A protein surface that mixes greasy side chains with charged ones poses a double problem: a binder must cover the nonpolar parts while leaving each charge either in water or with a polar partner. This site on the bacterial ribonuclease VapC is such a surface, with phenylalanines, leucines and prolines set among acidic residues and arginines. The binder is an antibody Fv. All structures and binding outcomes here are computed predictions, without experimental support.

Target sequence: MITAVDSSVLLDVFLPDPDHGPASAAALRRCLAEGSLIACDVVWAEVAPRFPSEDLVRRAMGELGVAFVAQDEETALLAGSAWRAYRRAGGRRERLVPGFLVGAHARLRADRLLTRDRGFYRRWFRGLRLVEPTP

Starting binder: VH: EVQLVESGGGLVQPGGSLRLSCAASGFTFDDYGMHWVRQAPGKGLEWVAGIYPSSGSTYYADSVKGRFTISADTSKNTAYLQMNSLRAEDTAVYYCARNYVLDVLYVDYWGQGTLVTVSS VL: DIQMTQSPSSLSASVGDRVTITCRASQFVLSIFLAWYQQKPGKAPKLLIYGASSLQSGVPSRFSGSGSGTDFTLTISSLQPEDFATYYCQQSTLAYWTFGQGTKVEIK

Modelled complex:
Amino acid sequence: MITAVDSSVLLDVFLPDPDHGPASAAALRRCLAEGSLIACDVVWAEVAPRFPSEDLVRRAMGELGVAFVAQDEETALLAGSAWRAYRRAGGRRERLVPGFLVGAHARLRADRLLTRDRGFYRRWFRGLRLVEPTP
Amino acid sequence: EVQLVESGGGLVQPGGSLRLSCAASGFTFDDYGMHWVRQAPGKGLEWVAGIYPSSGSTYYADSVKGRFTISADTSKNTAYLQMNSLRAEDTAVYYCARNYVLDVLYVDYWGQGTLVTVSS
Amino acid sequence: DIQMTQSPSSLSASVGDRVTITCRASQFVLSIFLAWYQQKPGKAPKLLIYGASSLQSGVPSRFSGSGSGTDFTLTISSLQPEDFATYYCQQSTLAYWTFGQGTKVEIK
Repeated sequence: MITAVDSSVLLDVFLPDPDHGPASAAALRRCLAEGSLIACDVVWAEVAPRFPSEDLVRRAMGELGVAFVAQDEETALLAGSAWRAYRRAGGRRERLVPGFLVGAHARLRADRLLTRDRGFYRRWFRGLRLVEPTP
Repeated sequence: EVQLVESGGGLVQPGGSLRLSCAASGFTFDDYGMHWVRQAPGKGLEWVAGIYPSSGSTYYADSVKGRFTISADTSKNTAYLQMNSLRAEDTAVYYCARNYVLDVLYVDYWGQGTLVTVSS
Repeated sequence: DIQMTQSPSSLSASVGDRVTITCRASQFVLSIFLAWYQQKPGKAPKLLIYGASSLQSGVPSRFSGSGSGTDFTLTISSLQPEDFATYYCQQSTLAYWTFGQGTKVEIK
């Protein structure tokens, strides 16, 4: 089973966040034991600033078992489609929100998405299986 | 020049209270987490509590939770440790330490320590 | 609630010896959260290694760190007179810090 991971769960570990960190670490470990973990280029870019060097980012992600899996044309076009639906529903953002790229990547490249922001992804990515960290 | 200067240590009886201060200078206080680490005589280091002034988040070791309170006053660049219900096992040198909040967590500077003795 | 256990608790060595100190975590620790400190008597600790293997500025290259997961190692390739001290590992996972109990390196 392939699990995509978003920045919220990874940052719970890397910041770290004492309130959410234990649950997120356990969820990452459980999801890795059930298969593999992946994260897209947006997620890597969002977590990287927490590290003083690129070497440390690669080591941390590698130790967690999180593989880099880039966006492709199909995932980009799905993100654009979800963003169009958002705009038609009254969304006022003039630039694509990164969550659409994360959701589209998970929808097409993984079996599920591990996230703390289930409301956003449930709303804009019908059929995407979501997993949350649980205390 | 970075400085962390601890004060407020002394002799106190079991059940008593003390307030430690860590006066910081030479850096932007809000860019750092502030921590207390103690060392009992002849023993190793034990982390006690941490605070991140920028977010106000506080963290405690299980051994002191409910008895100790960490706080900070950013206008004075000072971190505090309020120690209540003191026990003999709290006897130690208490060090103030800092970590940069945007880097992965390690202590890059330590104060000189202040001695707390809890005995009847 | 991560416990860090160092081995040995103390050792005796001669100048020029290769010294190895180990640190074992009770559960998985990302190497980015693992640091090593040196403490001399009457002094505050001093950072040597961060991120398990990254050498702090100003620390001699005879110090090195390695390891991942639950097992971490500090190595001094050729012990010098100023290296007789107590060494501590530290983990900082989830904003809760834990130190090892320390390893005292003494002159033989």

H: and L: mark the binder's heavy and light chains, and unprefixed residues belong to the target. Numbering is sequential along each chain.

At the start, CDR-L1 lays L:L30, L:I32 and L:F33 around F14, while L:S31 hydrogen-bonds to E63. CDR-L2 meets R59, CDR-H3 reaches F51 and P52, and CDR-L3 lies along the proline-rich stretch from P16 to P22. Each candidate is made from, and compared with, the incumbent, the best design so far.

The first candidate carries L:L94R, and predicted binding moves downward. The leucine rests on G21 and P22; with arginine, the complex cannot be placed reliably. Glycine and proline offer a charge no side-chain partner, which may explain the loss.

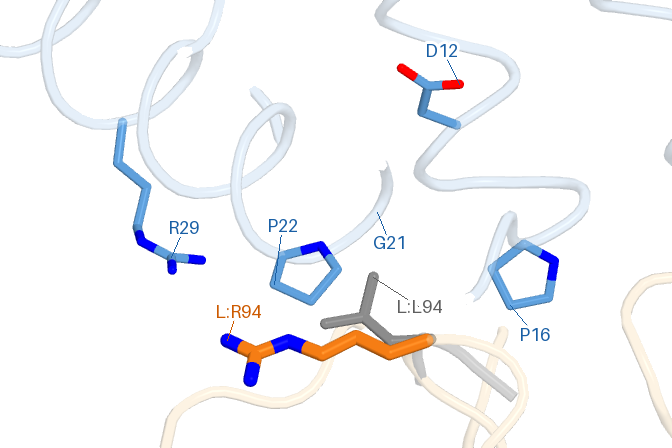
L:L94R near D12, P16, G21, P22 and R29, with the old side chain gray, the new one orange and target residues blue. In every panel, a dashed line is a polar contact in that particular model; the text follows the consensus of the predictions, so the two can differ.

With L:F28L + L:L30Y + L:F33L + L:S54V, the computed outcome is a decline. In the incumbent, L:L30 fits against F14, E63 and L64, and L:F33 against V13 and F14, while the other two residues only graze the target. The candidate's orientation is uncertain. Reshaping the cover over F14 is a plausible cause, though no mutation can be singled out.

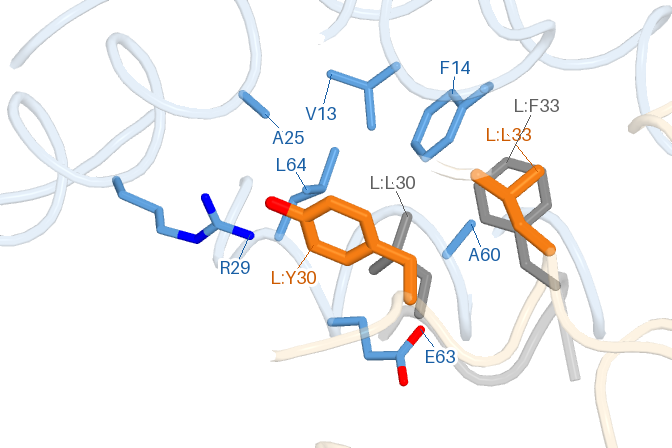
L:L30Y + L:F33L with target residues including V13, F14, E63 and L64.

The L:L30I variant is predicted to lose affinity. Leucine's contacts with F14, E63 and L64 give way to a poorly defined complex. Isoleucine is equally large and similarly nonpolar, but branches closer to the backbone, so this position appears sensitive to shape.

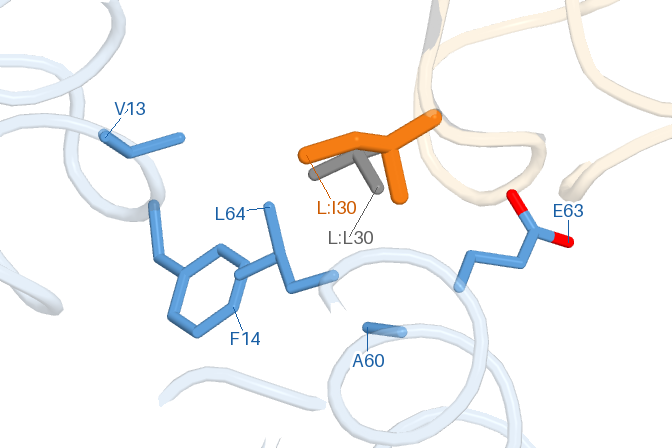
L:L30I beside V13, F14, A60, E63 and L64.

For L:L30N + L:S31T + L:F33D + L:Y96H, modelled binding falls steeply. The original residues supply packing around F14, hydrogen bonds to E63 and contact with P18; no dependable arrangement emerges for their replacements. Burying an amide and a carboxylate against phenylalanine would strip away their water with little return, a likely part of the cost.

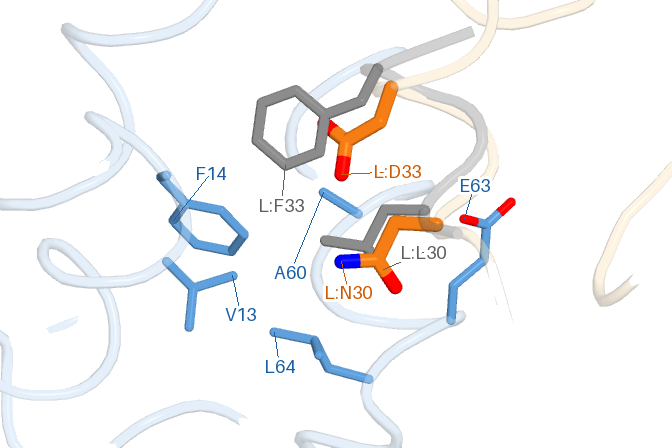
L:L30N + L:F33D laid onto the incumbent's pose, near V13, F14, E63 and L64.

The binder receives H:Y59H + L:Y96N, and expected binding is essentially unchanged. Histidine keeps the contact of H:Y59 with P18, whereas asparagine gives up that of L:Y96. One ring against this proline may be enough. The starting design remains the incumbent.

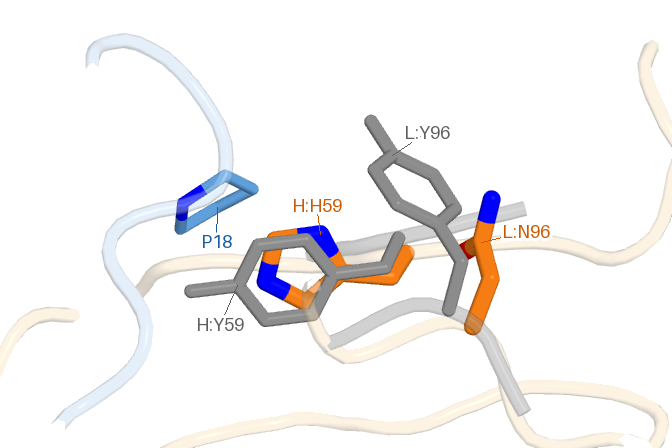
H:Y59H + L:Y96N around P18.

The L:F28K + L:L30E variant loses much of its predicted affinity. L:F28 only brushes E63, but L:L30 sits against F14, E63 and L64, and the mutated binder finds no clear placement. Glutamate would bring a negative charge to nonpolar neighbors and another carboxylate, a penalty the lysine apparently cannot offset.

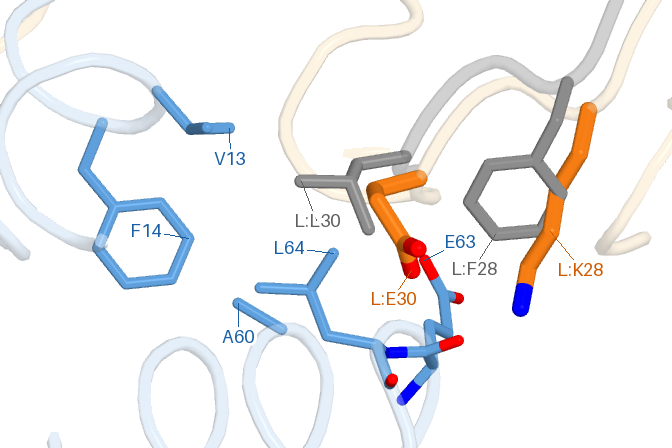
L:F28K + L:L30E laid onto the incumbent's pose, near F14, E63 and L64.

Under L:S53N + L:L94F, computed binding moves sharply upward. Asparagine preserves serine's hydrogen bond to R59. Phenylalanine retains G21 and P22 and extends to A25, while L:F33 gains contact with P16. The larger nonpolar face probably covers this helix more fully, although the pair alone cannot establish that. This candidate becomes the incumbent.

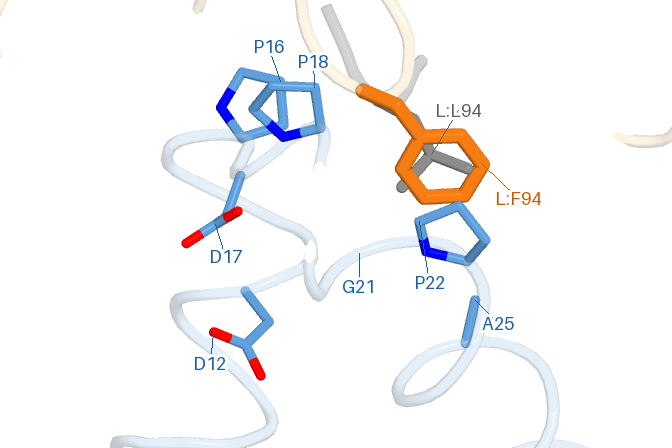
L:L94F with target residues including D17, G21, P22 and A25.

The mutations H:L102N + L:V29I + L:A95G + L:Y96L bring a predicted improvement. Where H:L102 skims P49 and R50, H:N102 makes a hydrogen bond to R50 involving the backbone. L:I29 lightly touches E63, and L:L30 renews its packing there, while L:G95 and L:L96 surrender their predecessors' packing on P18. The new bond may help, but credit cannot be divided. All four mutations are carried forward.

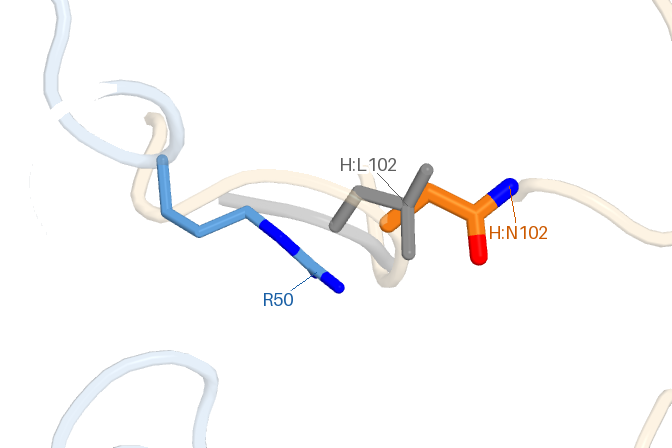
H:L102N beside R50, with the old binder laid onto the new pose.

The L:L30A + L:G51I variant suffers a large loss of modelled affinity. Its geometry is unresolved, but the old contacts suggest two hazards. Alanine removes most of the side chain covering F14, E63 and L64, and isoleucine adds bulk where glycine lies close to L56 and R59.

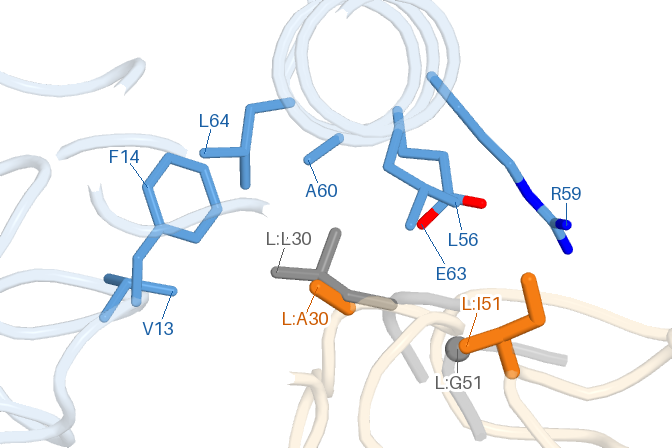
L:L30A + L:G51I with target residues including F14, L56, R59, E63 and L64.

For H:D30S, predicted binding stays about level. Neither residue makes lasting contact with the target, so the charge at this CDR-H1 position seems to matter little. The incumbent is kept.

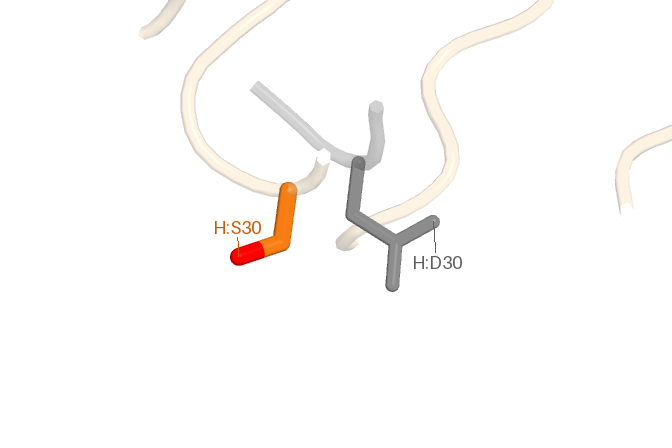
H:D30S, with no target residue close enough to be drawn.

After H:V104Y + L:L30H + L:A52Q + L:S54W, the computed result is a severe decline. H:V104 nestles against F14, R50 and F51 and shares a main-chain hydrogen bond with R50, while L:L30 also covers F14. The two CDR-L2 residues make only glancing contact with R59 and L56. Larger, mostly more polar replacements may crowd the interface, though the candidate has no trustworthy structure to show where.

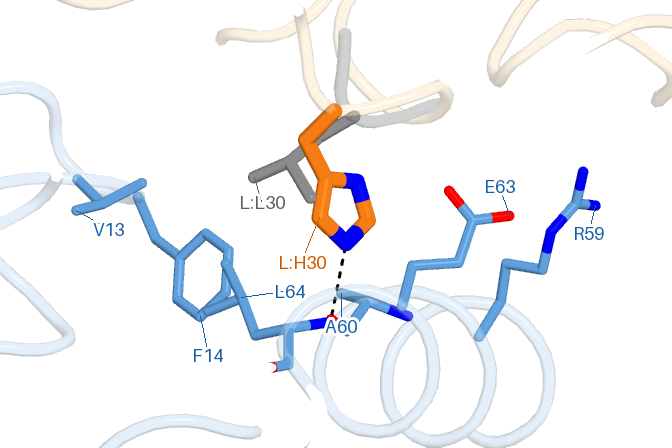
L:L30H among V13, F14, R59, A60, E63 and L64.

The H:N99D variant is expected to gain affinity. Asparagine has no stable target contact, and aspartate merely grazes P16, so direct contact hardly explains the gain. Elsewhere, H:Y52 now packs against P16, L:L96 meets P18, and L:F94 forms a main-chain hydrogen bond with D17. The mutation may act by settling the surrounding loops, and it joins the incumbent.

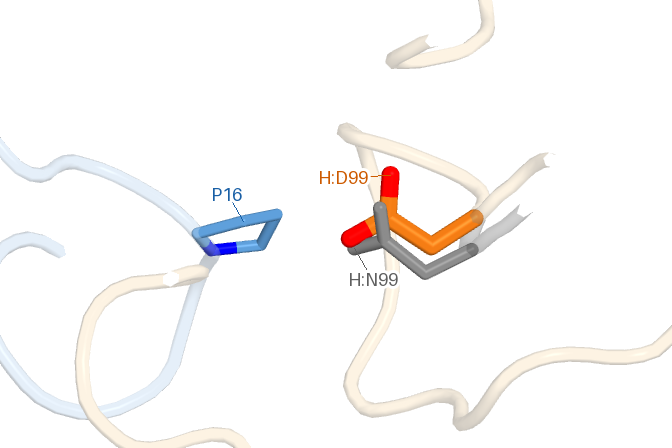
H:N99D near P16.

With H:D99N + H:D103S + L:N53D + L:G95A, the predicted direction is downward. L:D53 turns the hydrogen bond with R59 into a salt bridge, L:A95 reaches P18, and H:N102 gains a hydrogen bond to R50. However, H:S103 only brushes R50 where aspartate packed against it, H:Y52 loses P16, and H:V104 loses its packing on F14 and R50. These losses seem to outweigh the gains, and undoing H:N99D probably contributes.

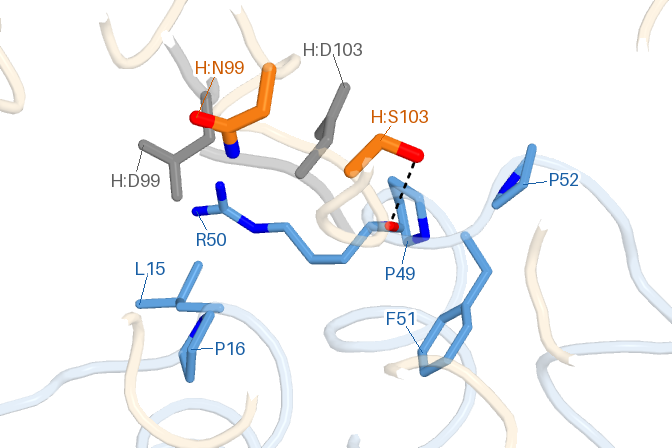
H:D103S + H:D99N with L15, P16, P49, R50, F51 and P52.

The mutation L:N53S produces no appreciable change in computed binding, and the incumbent keeps asparagine. Both small polar residues hydrogen-bond to R59. Their equivalence here suggests that L:L94F supplies most of the earlier gain from L:S53N + L:L94F.

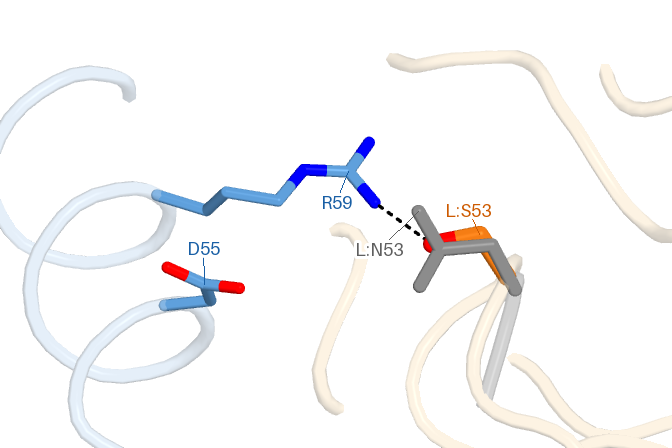
L:N53S beside D55 and R59.

The H:Y52F + H:D99N + L:S31R + L:G95D variant is predicted to bind far more weakly. In the incumbent, H:Y52 lies on P16 and P18, L:S31 hydrogen-bonds to E63, and H:D99 and L:G95 skirt P16. The candidate adopts no convincing orientation. Arginine may be too long to replace serine despite its complementary charge, and aspartate may repel nearby D17, but neither effect is isolated.

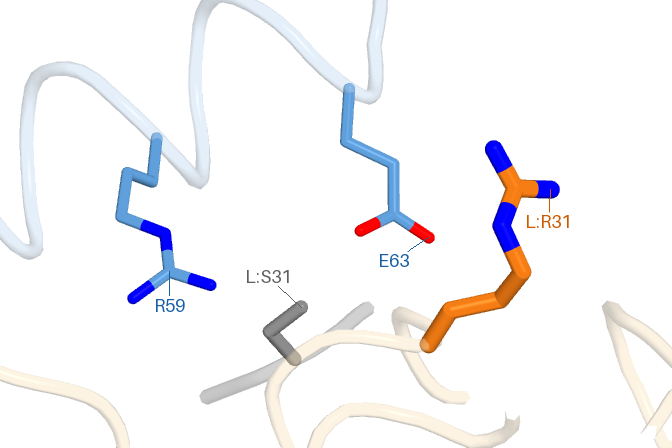
L:S31R near R59 and E63.

The best design overall is therefore the incumbent carrying H:N99D + H:L102N + L:V29I + L:S53N + L:L94F + L:A95G + L:Y96L. Its interface is modelled with confidence, and its predicted binding is far better than at the start.

Final binder: VH: EVQLVESGGGLVQPGGSLRLSCAASGFTFDDYGMHWVRQAPGKGLEWVAGIYPSSGSTYYADSVKGRFTISADTSKNTAYLQMNSLRAEDTAVYYCARDYVNDVLYVDYWGQGTLVTVSS VL: DIQMTQSPSSLSASVGDRVTITCRASQFILSIFLAWYQQKPGKAPKLLIYGANSLQSGVPSRFSGSGSGTDFTLTISSLQPEDFATYYCQQSTFGLWTFGQGTKVEIK

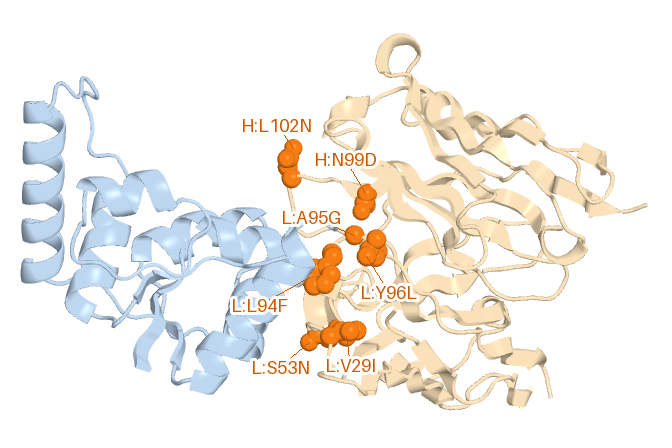
The whole final complex, with the target pale blue, the binder pale orange and side chains that differ from the start as orange spheres.

The predictions favor a closely fitted nonpolar cover over F14 and its neighbors, supplied by L:L30, L:I32, L:F33 and H:V104. Leucine is preferred at L:L30: every candidate replacing it fares worse, although only isoleucine is tested alone. Against G21, P22 and A25 they favor the aromatic ring of L:F94, and within CDR-H3 the aspartate H:D99, which appears to support packing on P16 and P18 indirectly.

Around these patches, the favored design meets charges with neutral hydrogen-bonding groups: L:S31 at E63, L:N53 or serine at R59, H:N102 at R50, and H:S57 and H:Y59 at D19. The predictions argue against charges on the nonpolar patches, against trading packing for a salt bridge and, more tentatively, against added bulk at L:S31, L:G51 and H:V104.